# Mutational analysis of a minibinder against a Shewanella peptidase C39-like domain-containing protein

The binder covered a surface of strands and loops on the target, a peptidase C39-like domain-containing protein from Shewanella. This surface joined the N-terminal segment of the chain shown to a later loop rich in hydrophobic and aromatic side chains, and the 87-residue minibinder lay across it with two helices. All structures and binding outcomes described here came from computation, not measurement.

Target sequence: MRIVNVLPQLQLSEEGVFVGNENNLISLRQGDVDGACGPYSLLMALITQNVLSREEVTDLSEQDGRTRLGKFWNNLYAFDTMVRDGTFDHDLSWLSETFKNHPNGKVFAKDLESSNTRGKVTEIAEAIDNGDPVIVGLDWQGGGAHWAVAVGYEAFDEQVTKIMLLDPGFSAPNISYWNAVLSVAKDDGELQEAGRLSCLHWAQGRSASTKCKLSECLQITVN

Starting binder sequence: SSEEKKEAAKKLEELKYTLHDEVDYLWNNEEKVKNLLRVFKGMAEELEERFGVDSEKVVKLVDELLEMDLKENKEKAEEALEEIRNS

Backbone model:
Amino acid sequence: MRIVNVLPQLQLSEEGVFVGNENNLISLRQGDVDGACGPYSLLMALITQNVLSREEVTDLSEQDGRTRLGKFWNNLYAFDTMVRDGTFDHDLSWLSETFKNHPNGKVFAKDLESSNTRGKVTEIAEAIDNGDPVIVGLDWQGGGAHWAVAVGYEAFDEQVTKIMLLDPGFSAPNISYWNAVLSVAKDDGELQEAGRLSCLHWAQGRSASTKCKLSECLQITVN
Amino acid sequence: SSEEKKEAAKKLEELKYTLHDEVDYLWNNEEKVKNLLRVFKGMAEELEERFGVDSEKVVKLVDELLEMDLKENKEKAEEALEEIRNS
Repeated sequence: MRIVNVLPQLQLSEEGVFVGNENNLISLRQGDVDGACGPYSLLMALITQNVLSREEVTDLSEQDGRTRLGKFWNNLYAFDTMVRDGTFDHDLSWLSETFKNHPNGKVFAKDLESSNTRGKVTEIAEAIDNGDPVIVGLDWQGGGAHWAVAVGYEAFDEQVTKIMLLDPGFSAPNISYWNAVLSVAKDDGELQEAGRLSCLHWAQGRSASTKCKLSECLQITVN
Repeated sequence: SSEEKKEAAKKLEELKYTLHDEVDYLWNNEEKVKNLLRVFKGMAEELEERFGVDSEKVVKLVDELLEMDLKENKEKAEEALEEIRNS
């Protein structure tokens, strides 16, 4: 039996997917700099958890270095020069500590425990059932990495087959809760073979998928 | 204008297909399906009001879907969704 679930706090308006107030749209579009997809994914997860509002994230004209968000952006710019030696994958957890004691909620970023794709997608589905977005790392076939936010999943007979994403590399969804899908199984409910290239990334409006591996995953919990 | 009406009609057709696909995915979650249906209805009504694109039939079908228990009326709901897509 097929089940599709999304984060329970997600709502739709004619303007897109939001939480709480209709103006609090959670989709952010990274610029032309691909290296920004991680930080944007973290900000989207924090909007999803109602720690940050879209208004404060997008209003850079009123930020200074003394606010948590201003420190986040300052750290991001300084961090870019520090990450060039390939340590970027661990840096989202470090950036998330800027919000650890936020007045709207204490933020905890948790690495998933599993080391394989089957275990990771199971943990992602459990996190989504608990209302927690998961920032997911994707290693592309042929090289390069990407980040997006898991907001839903598809399962057949309790086996996760797809992860629904809000991906900052693509346009915000229109009349949908997600703009991309990570396929980890055949459409008939069979799991794809686990291993190096066990996933297919499908962005809405694209006719072809991109092969990838699910890498580091960070569950964003707020207490 | 005639050009704006043509673009609005194209937009409505795209929404019909998107709605059908998203409802098919989310069928087990009636709350989310009805959220999609309400948004689609609002968009269809706006296209008719602003550009004169006829949306009366699809809006009526959406209202029928919003009033039913989707799980208990699966065959009726599927027929209505198919009729929306094909209208």

Binder helix 1 ran from target I175, S176 and W178 toward R2 and V4. Helix 2 faced target V6, L12 to E14, I175 and Y177. Each candidate was made from, and compared with, the baseline, meaning the best design up to that point.

Candidate 1. Binder L to Y at position 15 moved predicted binding downward. Both side chains rested against target I175, while binder Y25, farther along helix 1, lost its hydrogen bond to target K162. The contacts at position 15 itself did not explain the decline.

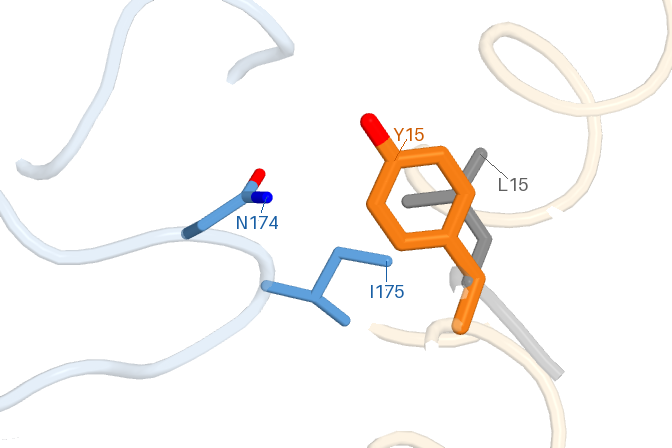
L to Y at binder position 15 beside target N174 and I175, with the old side chain gray, the new one orange and target residues blue. Each close-up shows one of several predicted models, with close polar atoms joined by dashes; the text counts only contacts that most of the models share.

Candidate 2. With L to V at position 15 and E to Y at position 22, the complex was predicted to be less stable. Binder V15 still touched target I175, and binder Y22 kept the hydrogen bond to target S176 and added one to the Y177 backbone. However, binder T18 and L36 lost contact with target I175, and the hydrogen bond to target K162 disappeared. These losses may have outweighed the gains, though neither mutation could be singled out.

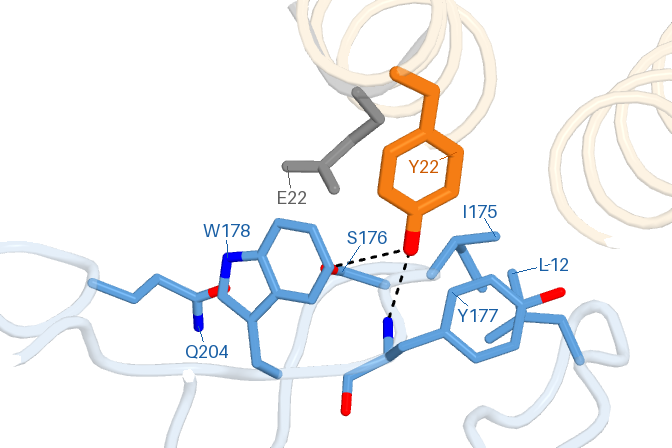
E to Y at binder position 22, with target L12, I175 to W178 and Q204.

Candidate 3. For E to D at position 22, the computed binding outlook was negative. Aspartate kept the charge and the hydrogen bond to target S176 but, being one carbon shorter, no longer reached target W178. Side-chain length probably mattered here, although the hydrogen bond to target K162 was also lost.

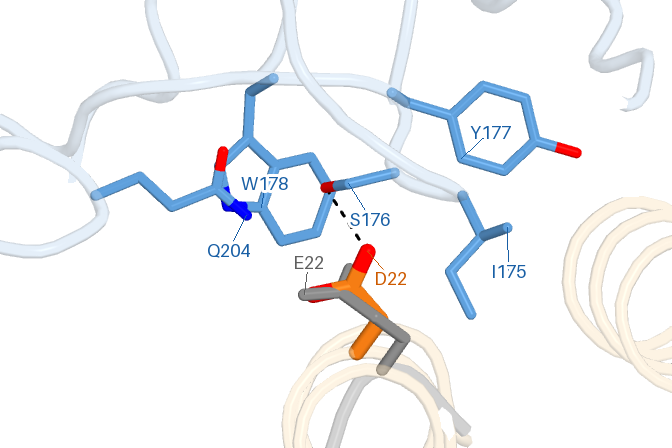
E to D at binder position 22, near target S176 and W178.

Candidate 4. L to F at position 26 was modelled as an affinity-reducing mutation. Leucine lay against target Y177 and W178, and the larger ring also reached target V4 and V6. Meanwhile, binder Y25 and N35 lost their respective hydrogen bonds to target K162 and the L12 backbone, suggesting that the added bulk disturbed polar contacts elsewhere.

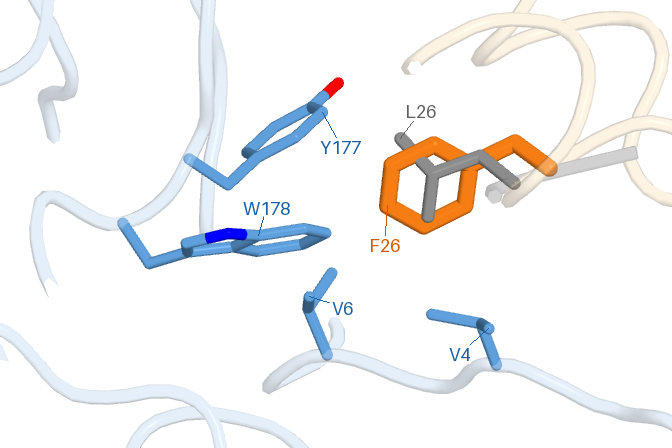
L to F at binder position 26, among target V4, V6, Y177 and W178.

Candidate 5. The pairing of D to V at position 24 with K to F at position 32 fell far below the baseline in predicted binding. Binder D24 had formed a salt bridge with target R2. Binder K32, on helix 2, had lain against target V6 and Y177 while hydrogen bonding to the target backbone at P8 and L10. Neither replacement side chain could supply those polar interactions, but the candidate could not be placed reliably, so its contacts remained unknown.

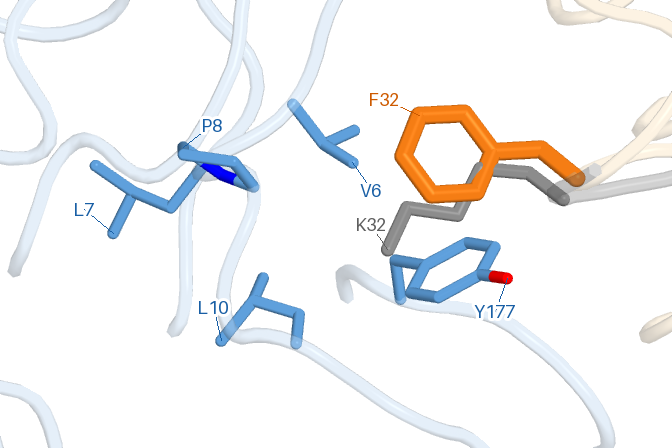
K to F at binder position 32, with target V6, L7, P8, L10 and Y177.

Candidate 6. D to G at position 24 with L to F at position 26 moved predicted binding in no clear direction. Binder G24 gave up the salt bridge to target R2 but kept its backbone hydrogen bond, and binder F26 again reached target V4 and V6. Since F26 alone had been unfavorable, glycine appeared to offset its cost, and the salt bridge seemed dispensable in this setting. The baseline was retained.

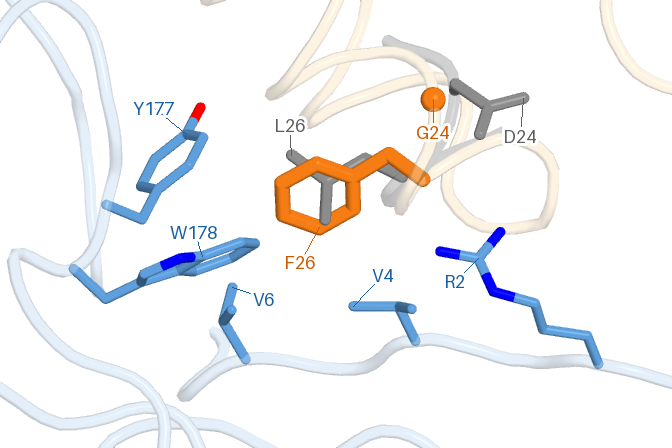
D to G at binder position 24 and L to F at position 26, with target R2, V4, V6, Y177 and W178.

Candidate 7. Given E to H at position 22 and V to A at position 39, the complex was expected to be less stable. Histidine preserved the contacts with target S176 and W178. Alanine still touched target L12 and S13 but fell short of E14, and the hydrogen bond to target K162 was lost. Reduced coverage by helix 2 may have contributed, but the mutations were not separated.

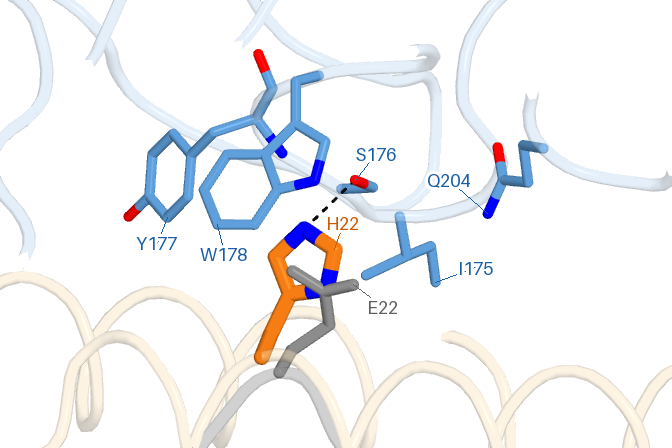
E to H at binder position 22, beside target I175 to W178 and Q204.

Candidate 8. The predicted outlook for E to K at position 22 with K to A at position 32 was strongly negative. No dependable bound arrangement emerged. Alanine was too short to reproduce the lysine's hydrogen bonds to the target backbone. Together with candidate 5, this pointed to binder K32 as an anchor, although the charge reversal at position 22 could also have been responsible.

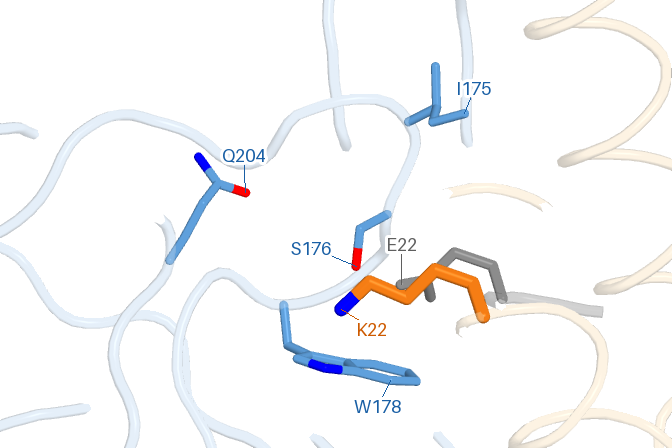
E to K at binder position 22, with target I175, S176, W178 and Q204.

Candidate 9. E to R at position 22 with L to A at position 36 sharply reduced predicted affinity. Binder L36 had nestled among target L12, I175 and Y177, where alanine would probably leave a hydrophobic gap. Arginine also brought bulk and positive charge to the position facing target S176. The binding geometry was too uncertain to distinguish these explanations.

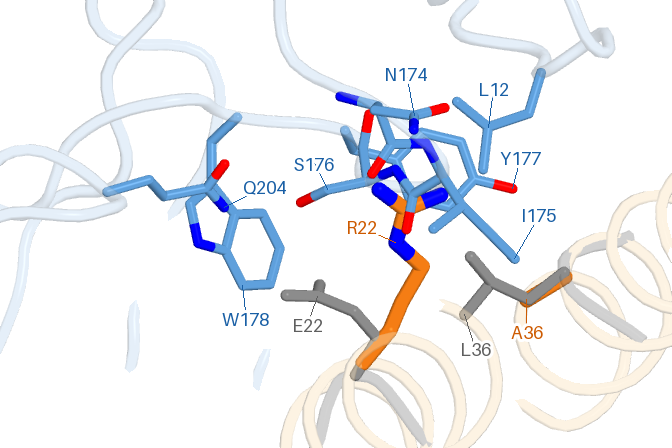
E to R at binder position 22 and L to A at position 36, overlaid on the earlier design's pose, with target L12 and N174 to W178.

Candidate 10. E to Q at position 22 outperformed the baseline in predicted binding and was carried forward. Glutamine kept the contacts with target S176 and W178 and added a hydrogen bond to the Y177 backbone. Its amide has glutamate's reach but can donate hydrogen bonds as well as accept them, a plausible source of the gain. Tyrosine had also bonded to that backbone in candidate 2, so the bond alone did not guarantee improvement.

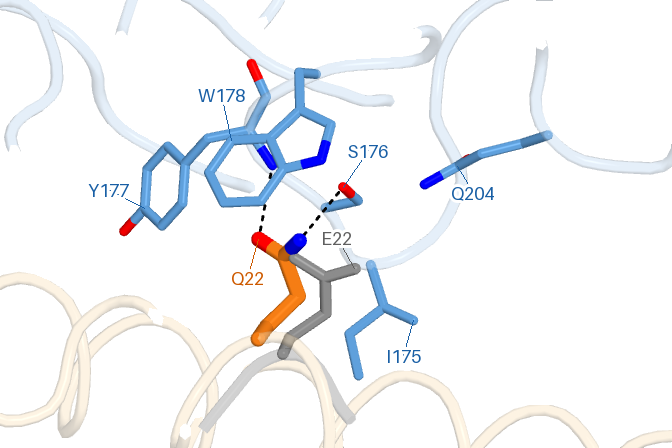
E to Q at binder position 22, alongside target S176, Y177 and W178.

Candidate 11. N to E at position 35 moved predicted binding upward, and the mutation joined Q22 in the baseline. The longer helix 2 side chain retained hydrogen bonds to target Y177 and the L12 backbone and newly touched target Q11. This wider reach may have compensated for binder K32 losing its hydrogen bonds to target P8 and Y177.

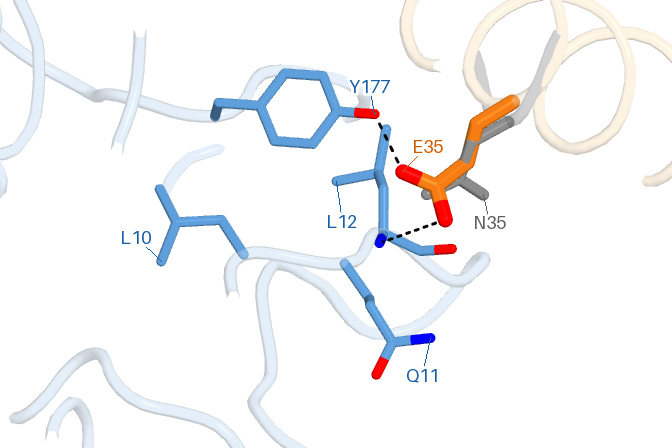
N to E at binder position 35, with target L10, Q11, L12 and Y177.

Candidate 12. With Q to E at position 22, the complex was computed to be less stable. The reversion preserved contact with target S176 and W178 but removed the hydrogen bond to the Y177 backbone. This supported a preference for the neutral amide, and binder Q22 was kept.

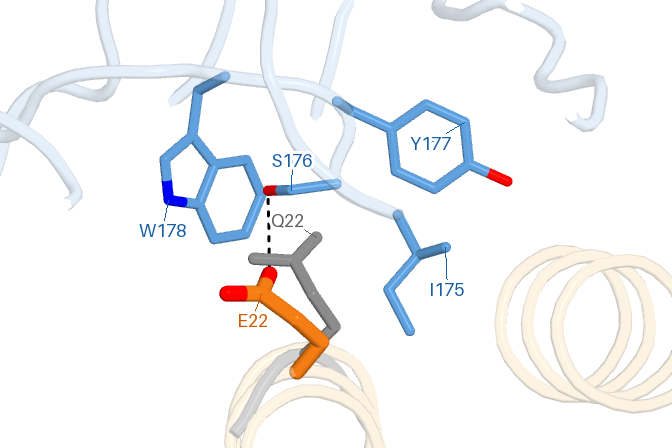
Q to E at binder position 22, next to target I175 to W178.

Candidate 13. For L to Y at position 15 with T to Q at position 18, the predicted outlook was positive, and both entered the baseline. Both positions still contacted target I175, and binder Q18 added a hydrogen bond to its backbone. Binder M43 also reached target I175 and binder Y25 bonded to target K162, while some contacts with target R2, I3 and V4 lapsed. Because Y15 alone had been unfavorable earlier, Q18 was a plausible contributor, but it was never tested separately.

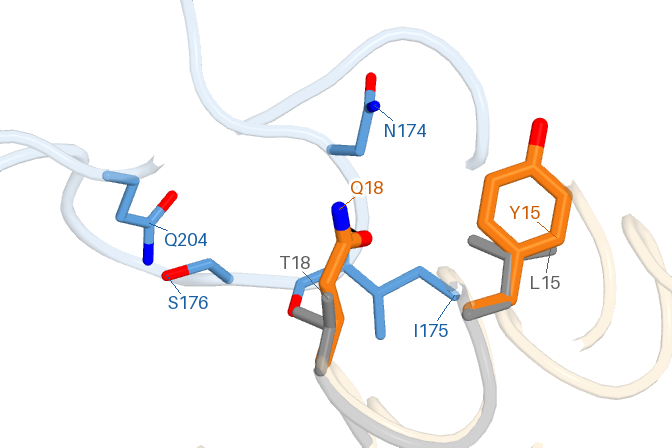
L to Y at binder position 15 and T to Q at position 18, with target N174, I175, S176 and Q204.

Candidate 14. V to Y at position 39 was modelled as a strongly affinity-reducing mutation. Tyrosine kept valine's contacts with target L12, S13 and E14 and extended to N174 and I175. However, binder Q18, D24 and Y25 lost their hydrogen bonds to target I175, R2 and K162, respectively. The large ring may have wedged against the loop and shifted helix 1.

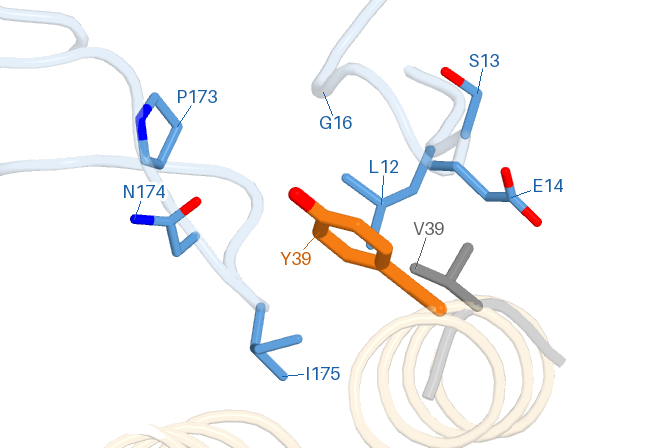
V to Y at binder position 39, among target L12 to E14 and P173 to I175.

Candidate 15. N to H at position 28 roughly matched the baseline in predicted binding and was not adopted. Either residue in this binder loop only grazed target R2, which probably explained the indifference. Binder L26 gained contact with target V4 without evident benefit.

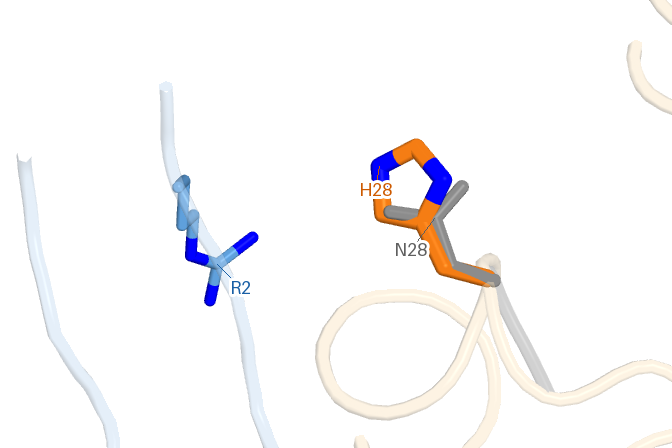
N to H at binder position 28, near target R2.

The best design overall was candidate 13, which carried L to Y at position 15, T to Q at position 18, E to Q at position 22 and N to E at position 35. Its predicted binding was far better than that of the starting design, and its interface was modelled with confidence.

Final binder sequence: SSEEKKEAAKKLEEYKYQLHDQVDYLWNNEEKVKELLRVFKGMAEELEERFGVDSEKVVKLVDELLEMDLKENKEKAEEALEEIRNS

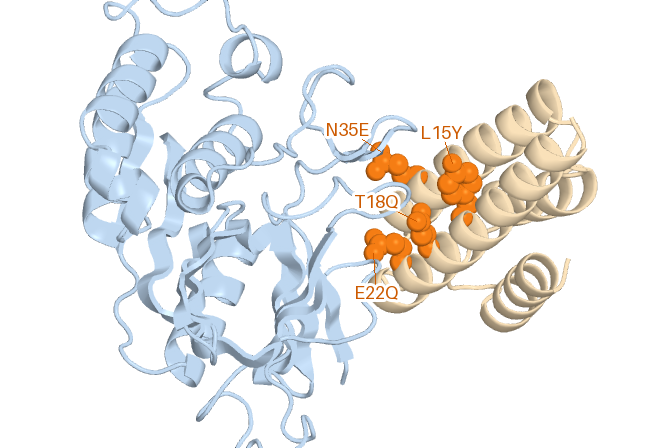
The final complex, with the target pale blue, the binder pale orange and side chains that differ from the start as orange spheres.

Overall, the predictions favored hydrophobic coverage of target I175, Y177 and W178, combined with polar side chains long enough to reach the target backbone. Binder Y15, Y25, L26, L36, F40 and M43 supplied the coverage. The favored polar set was glutamine at positions 18 and 22, glutamate at 35 and lysine at 32, while compact valine suited position 39. The predictions disfavored an acidic residue at 22, phenylalanine alone at 26 and especially tyrosine at 39. They also argued against replacing binder K32 or shrinking L36, although that evidence came only from paired mutations.